Interviewer: The target is an Ig-like domain-containing protein from Osteoglossocephalai.

Target sequence: MTVEWLRPDLTQANRLVHLYEGHKDRNEAQIKSYRGRTGLFKEELQKGNTSLKLSAVQPSDEGDYKCLIQSDGDVWVI

Starting nanobody, numbered sequentially: QVQLVESGGGLVQPGRSLRLSCAASGYTFISDSVAWYRQAPGKQRELVASIFIAGSMNYADSVKGRFTISRDNGKNTVYLQMNSLKPEDTAVYYCNVIVDDYWGQGTQVTVSS

Structure prediction before any mutation:
Amino acid sequence: MTVEWLRPDLTQANRLVHLYEGHKDRNEAQIKSYRGRTGLFKEELQKGNTSLKLSAVQPSDEGDYKCLIQSDGDVWVI
Amino acid sequence: QVQLVESGGGLVQPGRSLRLSCAASGYTFISDSVAWYRQAPGKQRELVASIFIAGSMNYADSVKGRFTISRDNGKNTVYLQMNSLKPEDTAVYYCNVIVDDYWGQGTQVTVSS
Repeated sequence: MTVEWLRPDLTQANRLVHLYEGHKDRNEAQIKSYRGRTGLFKEELQKGNTSLKLSAVQPSDEGDYKCLIQSDGDVWVI
Repeated sequence: QVQLVESGGGLVQPGRSLRLSCAASGYTFISDSVAWYRQAPGKQRELVASIFIAGSMNYADSVKGRFTISRDNGKNTVYLQMNSLKPEDTAVYYCNVIVDDYWGQGTQVTVSS
């Protein structure tokens, strides 16, 4: 199960807000301004809830967000 | 104006290979996740493969081990390498940028003896 949270409203090359892959948060490709401020609710993932947790909110965080999930040959957009 | 153009389809015999390309104009693939879908006559469109922004890849069980999705950001192109083609792979293949939801016109792949 891989979860990507994205900012589709950003026009820059990097729109990655949060990546969960291989049962881990992966920070190396994340937009720098989000580092240390994002997570998922790990207990909720097993229930299918991929909600993004965002702390220390900044004005630049305002925008459109999309969640992509891929698992077992399927992709979902939320 | 965004345009996705698929190419590389054709008529081939079972067991042969094809490489599909999806070239973008007015859009940069590096900023989105990309998928290949296919639709056979009378069937629902189905996911074939996807590649996420960070490079994670995902395949439908029916093509796993035979098809490979890849991205060349320097050429602004996404590929689908299709090996060991079967008659059941016959379909129109579409590329799709997942987040921004742009679609190409499709390229026909026909696998027949």

Nothing here comes from an assay: structures and binding effects alike are model predictions.

What happens when the nanobody has aspartate in place of Ile30 and asparagine in place of Asp32 in CDR1, plus leucine in place of Asn58 in CDR2?

Designer: Predicted affinity falls. Neither this candidate nor the starting design settles into a reliable pose, so contacts cannot explain it. The start remains our reference, the best design so far.

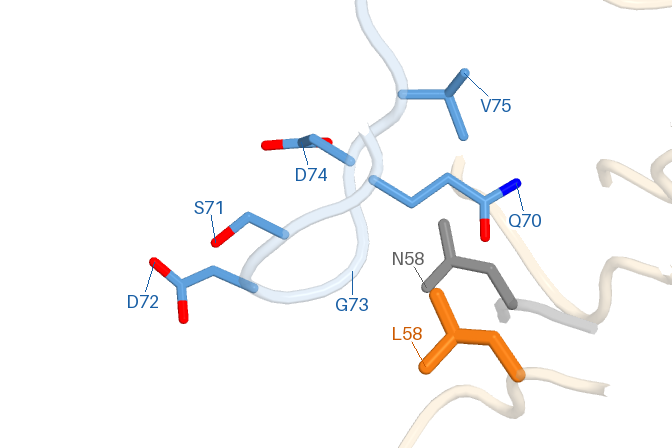
Leucine in place of Asn58 with target Gln70 to Val75; close-ups show old side chains gray, new ones orange and target residues blue. Only one of the repeated predictions is pictured each time, with dashes for its possible hydrogen bonds; the text follows the consensus of the predictions, so the two can differ.

Interviewer: And aspartate in place of Phe52 with leucine in place of Tyr59, both in CDR2?

Designer: That is a poorer predicted binder. Two aromatic rings are gone, but with the docking still uncertain, I cannot say whether either mattered.

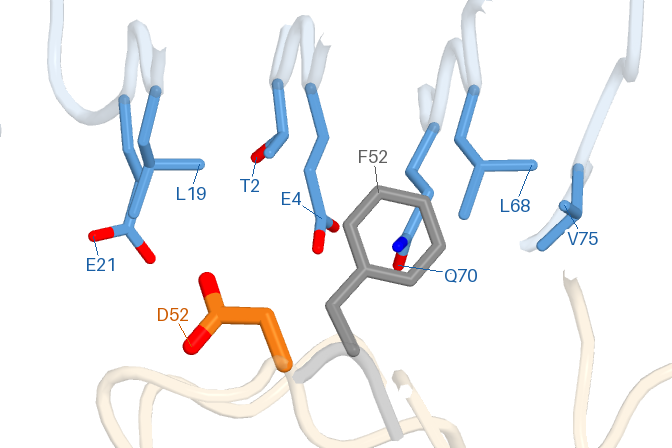
Aspartate in place of Phe52, with target Thr2, Glu4, Leu68 and Gln70.

Interviewer: What about tyrosine in place of Ala54 in CDR2 and tryptophan in place of Val99 in CDR3?

Designer: It underperforms in silico. The added bulk brings no defined binding mode.

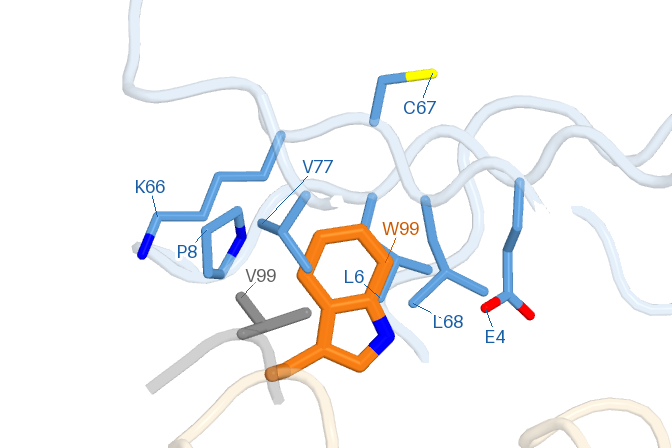
Tryptophan in place of Val99, with target Leu6, Pro8, Lys66 and Leu68.

Interviewer: Take lysine in place of Ser31, glutamine in place of Ser33, methionine in place of Ser56 and aspartate in place of Asn58.

Designer: This candidate is predicted to bind more weakly. Its placement is again too uncertain to suggest why.

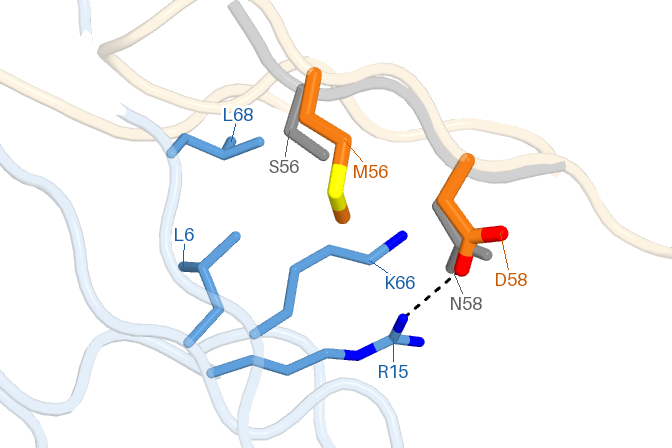
Methionine in place of Ser56 and aspartate in place of Asn58, old binder overlaid on the new pose, with target Leu6, Arg15, Lys66 and Leu68.

Interviewer: How about asparagine in place of Ser33 and glutamate in place of Ser56?

Designer: Predicted affinity drops, with no dependable contacts to interpret. The starting design is still the reference.

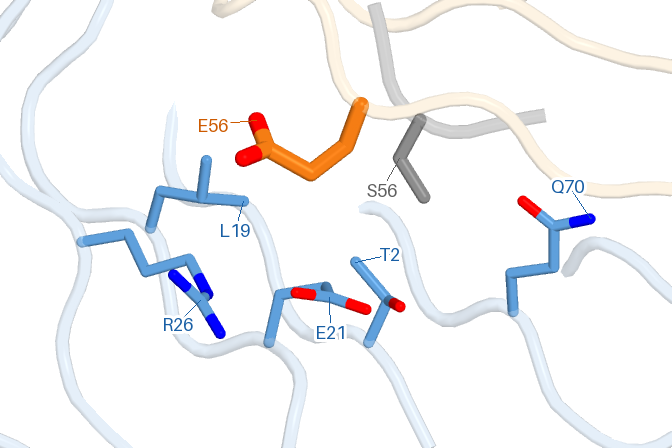
Glutamate in place of Ser56, with target Thr2, Glu21, Arg26 and Gln70.

Interviewer: What does lysine in place of Met57 do, together with leucine in place of Ile98 in CDR3?

Designer: It makes a far better predicted binder, and a clear pose emerges. Leu98 rests against the target's Leu68, Val75 and Val77, a hydrophobic strand surface, while Lys57 only grazes target Gln70. Leucine branches farther from the backbone than isoleucine and may fit that surface better, though neither mutation appears alone. Both carry forward.

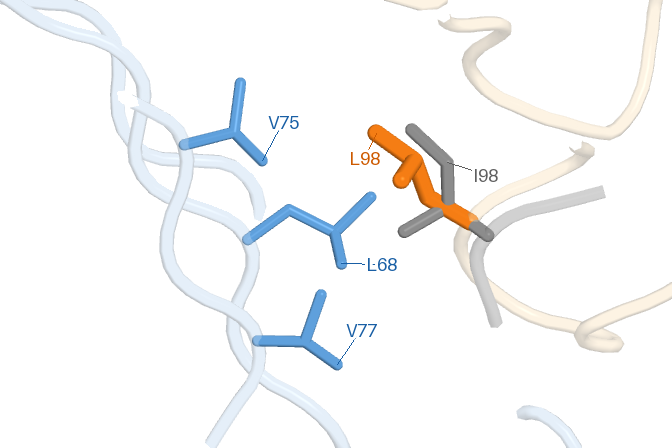
Leucine in place of Ile98, with target Leu68, Val75 and Val77.

Interviewer: From there, consider tyrosine in place of Ser31, isoleucine in place of Ser50, serine in place of Phe52 and threonine in place of Asn58.

Designer: Predicted affinity falls sharply. Phe52 covers target Thr2, Glu4, Leu68, Ile69 and Gln70, whereas serine offers just a hydrogen bond to Glu4. Ile50 gives up a hydrogen bond to target Gln70 for packing on Val75, and Thr58 bonds to Gln70 instead of the backbone of Gly73 and Asp74. Neighboring contacts vanish too. Tyr31's wider reach along the target loop around Ala13 apparently cannot compensate.

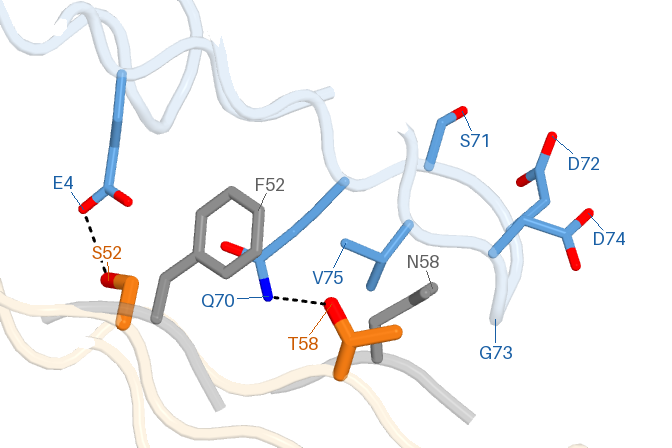
Threonine in place of Asn58 and serine in place of Phe52, with target Glu4 and Gln70 to Val75.

Interviewer: What about tryptophan in place of Phe52 and alanine in place of Val99?

Designer: It is predicted to bind much more weakly, and the pose dissolves. The reference's Val99 sits on target Leu6, Pro8 and Leu68, with a backbone hydrogen bond to Lys66. Alanine may underfill that spot, or tryptophan may crowd the Phe52 site.

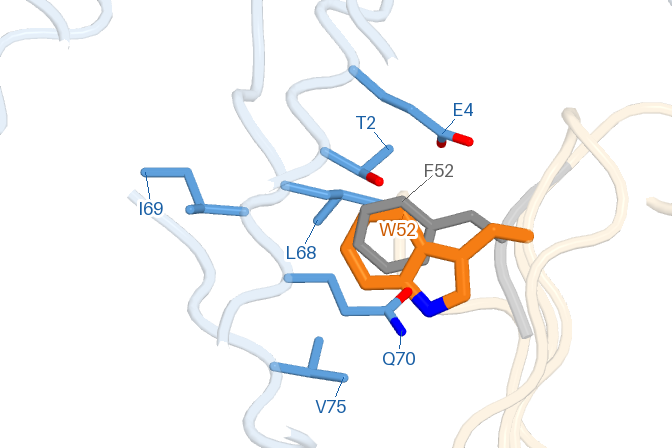
Tryptophan in place of Phe52, with target Thr2, Glu4, Leu68 and Gln70.

Interviewer: And tryptophan in place of Tyr27, in CDR1, with tyrosine in place of Leu98?

Designer: That underperforms badly in silico and loses its defined placement. Tyr27 only brushes target Arg15, so I suspect position 98, where a rigid ring with a hydroxyl may not suit leucine's hydrophobic patch.

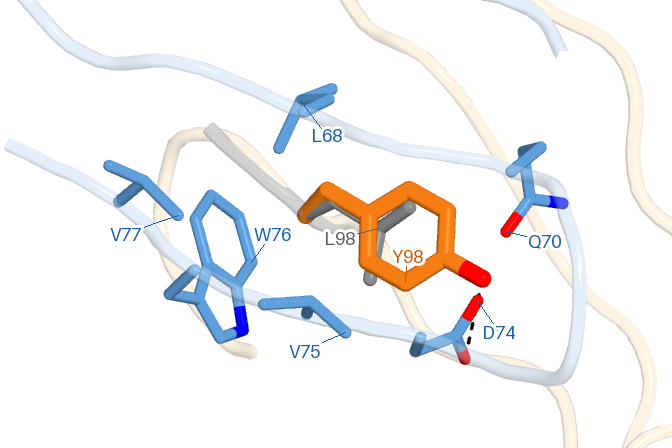
Tyrosine in place of Leu98, with target Leu68, Val75 and Val77.

Interviewer: How does a candidate fare with leucine in place of Ala54, glycine in place of Asn58 and phenylalanine in place of Asp100?

Designer: It is a far poorer predicted binder. Leu54 reaches target Glu28 but loses a backbone hydrogen bond to Glu4. Phe100 trades a salt bridge with target Arg15 for packing on Pro8 and Arg15. Gly58 drops the bonds to the target's Gly73 and Asp74, and the binder's Ser31 and Ser56 lose backbone bonds to Arg15 and Gln70. These losses may add up, but no single cause stands out.

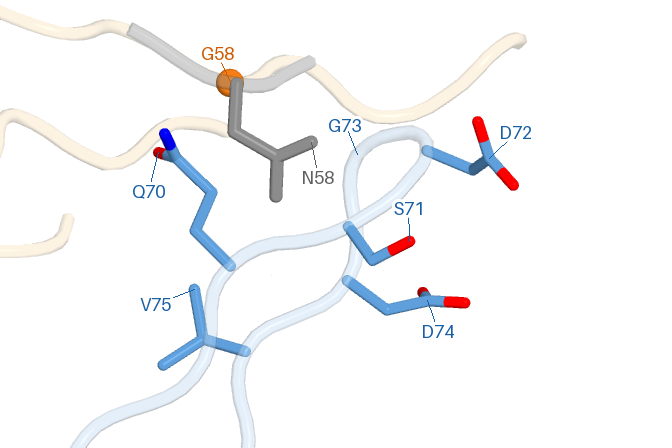
Glycine in place of Asn58, with target Gln70 to Val75.

Interviewer: Suppose we have glutamine in place of Ser31, leucine in place of Val99 and phenylalanine in place of Asp100.

Designer: Predicted affinity rises. Leu99 keeps the backbone bond to target Lys66 and lies against Leu6, Pro8 and Lys66, while Phe100 covers Pro8 and Arg15. Gln31 touches target Asn14 instead of Ala13 and Arg15. Nonpolar packing may outweigh the salt bridges to Arg15 that positions 32 and 100 lose, and Ala54's lost contacts. All three mutations join the reference.

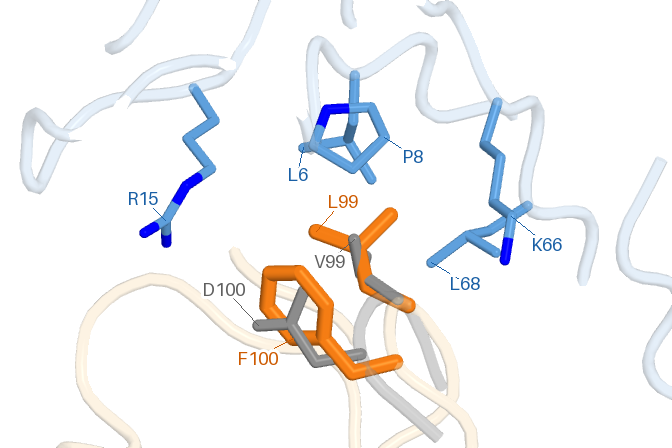
Leucine in place of Val99 and phenylalanine in place of Asp100, with target Leu6, Pro8, Arg15 and Lys66.

Interviewer: In CDR2, what about tyrosine in place of Phe52, glutamate in place of Ile53, aspartate in place of Asn58 and histidine in place of Tyr59?

Designer: Binding is predicted to be far weaker, with no settled pose. Ile53 lies against target Glu4 and Asn58 bonds to the backbone of Asp74, so both new acids could meet like charges. Tyrosine's hydroxyl might also disturb the Phe52 site.

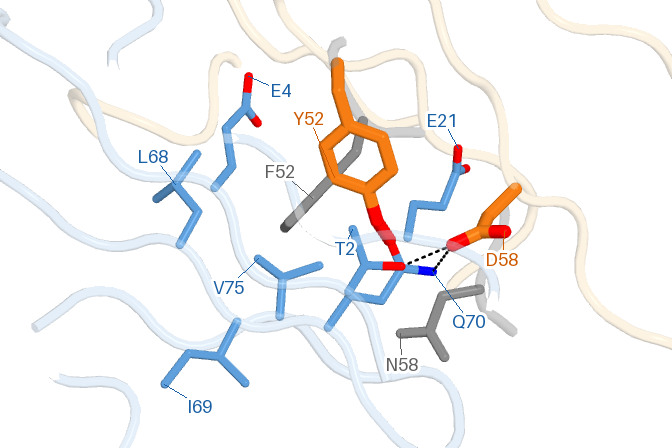
Tyrosine in place of Phe52 and aspartate in place of Asn58, with target Glu4, Leu68 and Gln70.

Interviewer: And asparagine in place of Gln31, alanine in place of Ser33, threonine in place of Lys57 and glycine in place of Asn58?

Designer: Predicted affinity is essentially unchanged, so the reference stays. Ala33 loses a hydrogen bond to target Glu4, and Gly58 loses those to Gly73 and Asp74. New contacts may offset this: Asn31 bonds to target Ala13, Ser50 adds a backbone bond to Gln70, Phe52 reaches Val75 and Ala54 meets Glu21. Thr57 stays peripheral. Asn58 therefore seems dispensable in some settings.

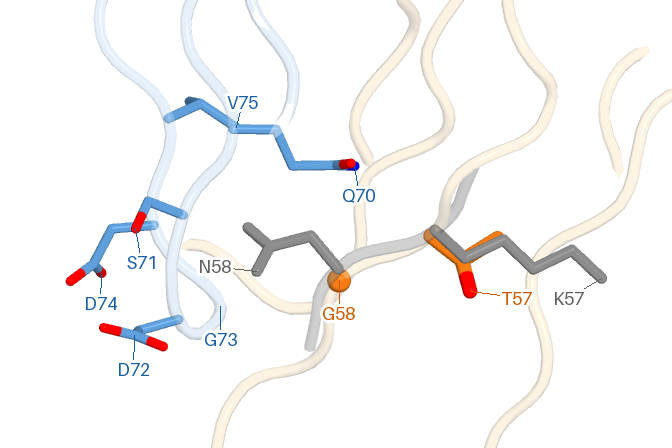
Glycine in place of Asn58 and threonine in place of Lys57, with target Gln70 to Val75.

Interviewer: Take arginine in place of Ser50, tyrosine in place of Phe52, valine in place of Asn58 and tyrosine in place of Leu99.

Designer: It underperforms by a wide margin in silico, and the docking becomes uncertain. Ser50 hydrogen-bonds to target Gln70, perhaps leaving no room for arginine, and both tyrosines put polar tips at packing sites. Any of these could be responsible.

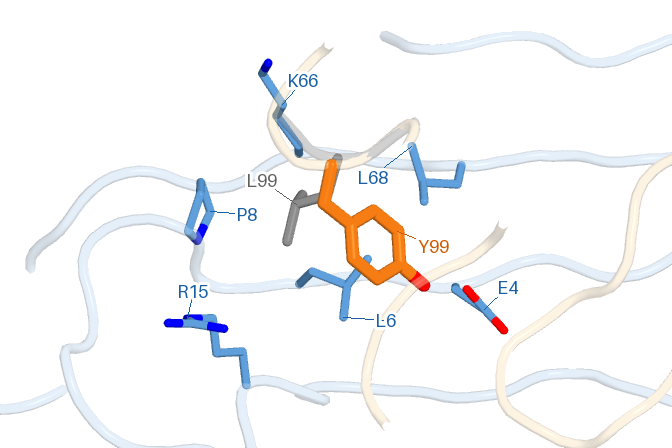
Tyrosine in place of Leu99, overlaid on the earlier design's pose, with target Leu6, Pro8, Lys66 and Leu68.

Interviewer: What about tryptophan in place of Phe52 with tyrosine in place of Phe100?

Designer: Predicted affinity plunges and the pose is lost. Phe100's contacts with target Pro8 and Arg15 might not tolerate a hydroxyl. However, every candidate replacing Phe52 has fared worse, which suggests a close fit there, although other mutations always came along.

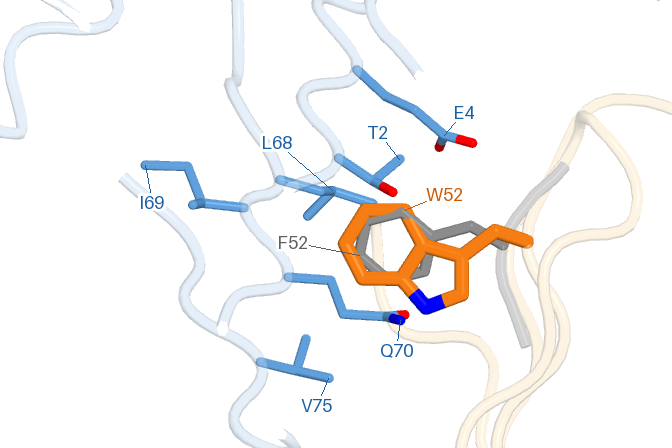
Tryptophan in place of Phe52, with target Thr2, Glu4, Leu68 and Gln70.

Interviewer: Consider glutamate in place of Asp32, leucine in place of Ala54, aspartate in place of Gly55 and asparagine in place of Asp101.

Designer: This candidate is predicted to bind more tightly. Asp32 has no lasting contact in the reference, but the longer glutamate forms a salt bridge with target Arg15. Leu54 packs against target Leu19 and Glu28, where alanine scarcely reached Leu19. Asp55 and Asn101 make no persistent contact, and Gln31 leaves target Asn14. Greater reach at 32 and 54 plausibly helps, and all four mutations carry forward.

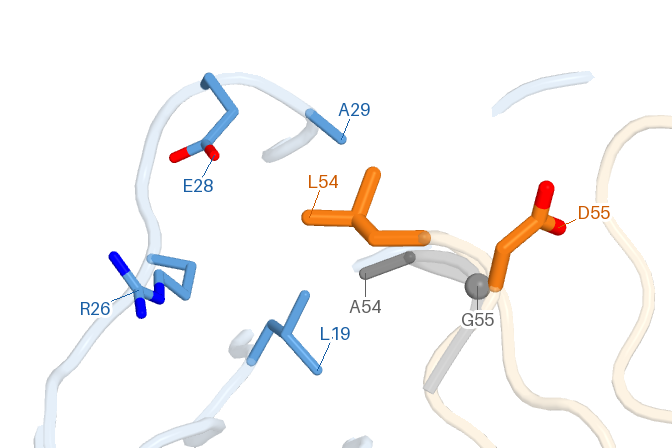
Leucine in place of Ala54 and aspartate in place of Gly55, with target Leu19, Arg26 and Glu28.

Interviewer: What follows from aspartate in place of Glu32, lysine in place of Ser56 and arginine in place of Leu99?

Designer: A much poorer predicted binder, without a reliable pose. Earlier references docked with Asp32, so I suspect the others. Lysine could disrupt Ser56's hydrogen bonds to target Thr2 and Gln70, while arginine puts positive charge on a largely nonpolar site beside target Lys66.

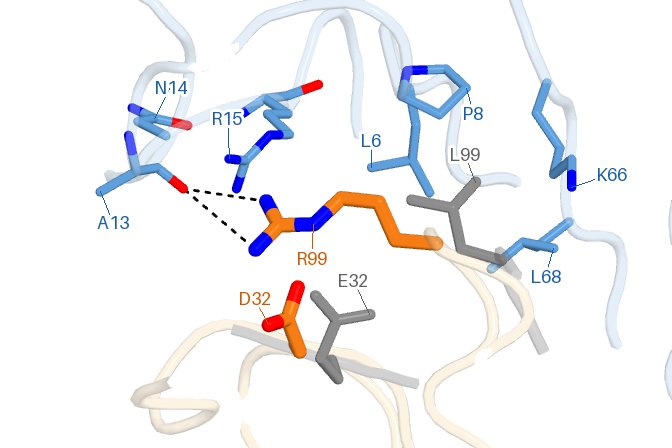
Arginine in place of Leu99 and aspartate in place of Glu32, with target Leu6, Pro8, Arg15 and Lys66.

Interviewer: And alanine in place of Gln31, glycine in place of Ser56, valine in place of Lys57 and threonine in place of Asn58?

Designer: It is predicted to bind far more weakly. Gly56 loses serine's hydrogen bonds to target Thr2 and Gln70, and Thr58 bonds to Gln70 instead of the Gly73 and Asp74 backbone. Positions 31 and 57 contribute little contact either way, so the thinner polar network is the likelier cause.

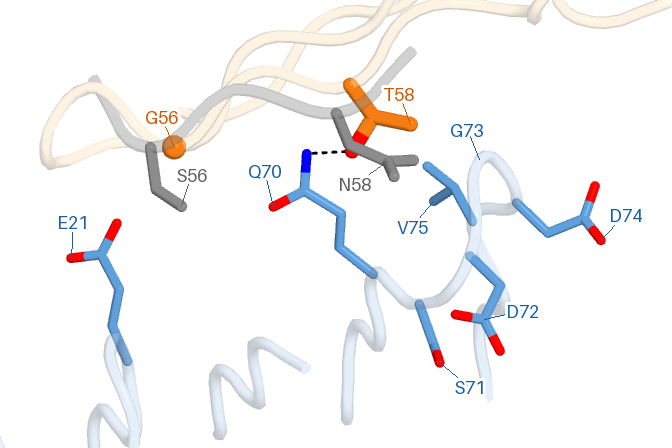
Threonine in place of Asn58 and glycine in place of Ser56, with target Glu21, Gln70, Gly73 and Asp74.

Interviewer: Which design is best overall?

Designer: The reference carrying Gln31, Glu32, Leu54, Asp55, Lys57, Leu98, Leu99, Phe100 and Asn101. It is a far better predicted binder than the start, with a confidently modelled interface.

Final sequence: QVQLVESGGGLVQPGRSLRLSCAASGYTFIQESVAWYRQAPGKQRELVASIFILDSKNYADSVKGRFTISRDNGKNTVYLQMNSLKPEDTAVYYCNVLLFNYWGQGTQVTVSS

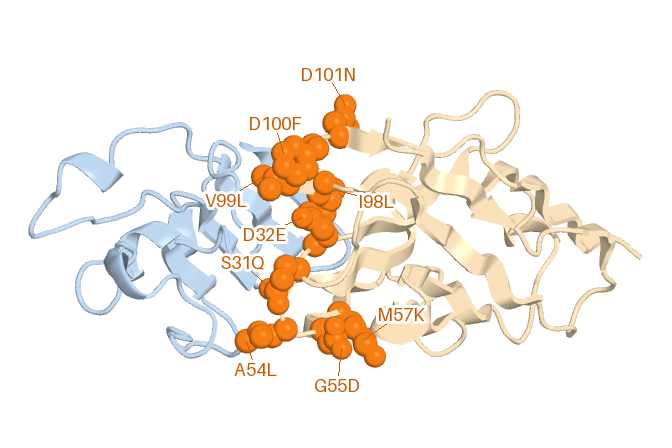
The final complex, target pale blue and binder pale orange, with side chains that differ from the start as orange spheres.

Interviewer: What does this target want from a binder?

Designer: The predictions favor nonpolar packing across its strands: Phe52 over target Thr2, Glu4 and Leu68 to Gln70, Leu98 on Leu68 and Val75, and Leu99 on Leu6, Pro8 and Lys66. Around these, Phe100 covers target Pro8 and Arg15, Leu54 meets Leu19, Ile53 lies on Glu4, and framework Leu47 rests on Asp74 and Val75.

They also favor small hydrogen-bonding side chains, Ser50 and Ser56, facing target Gln70, and an acid at 32 long enough to reach Arg15. Ser33 and Asn58 add hydrogen bonds but appear more replaceable.

Since mutations always came in groups, the cautions are inferences: avoid replacing Phe52 or Ser56, large rings at 98 or 99, alanine or arginine at 99, and acids facing the target's Glu4 or Asp74.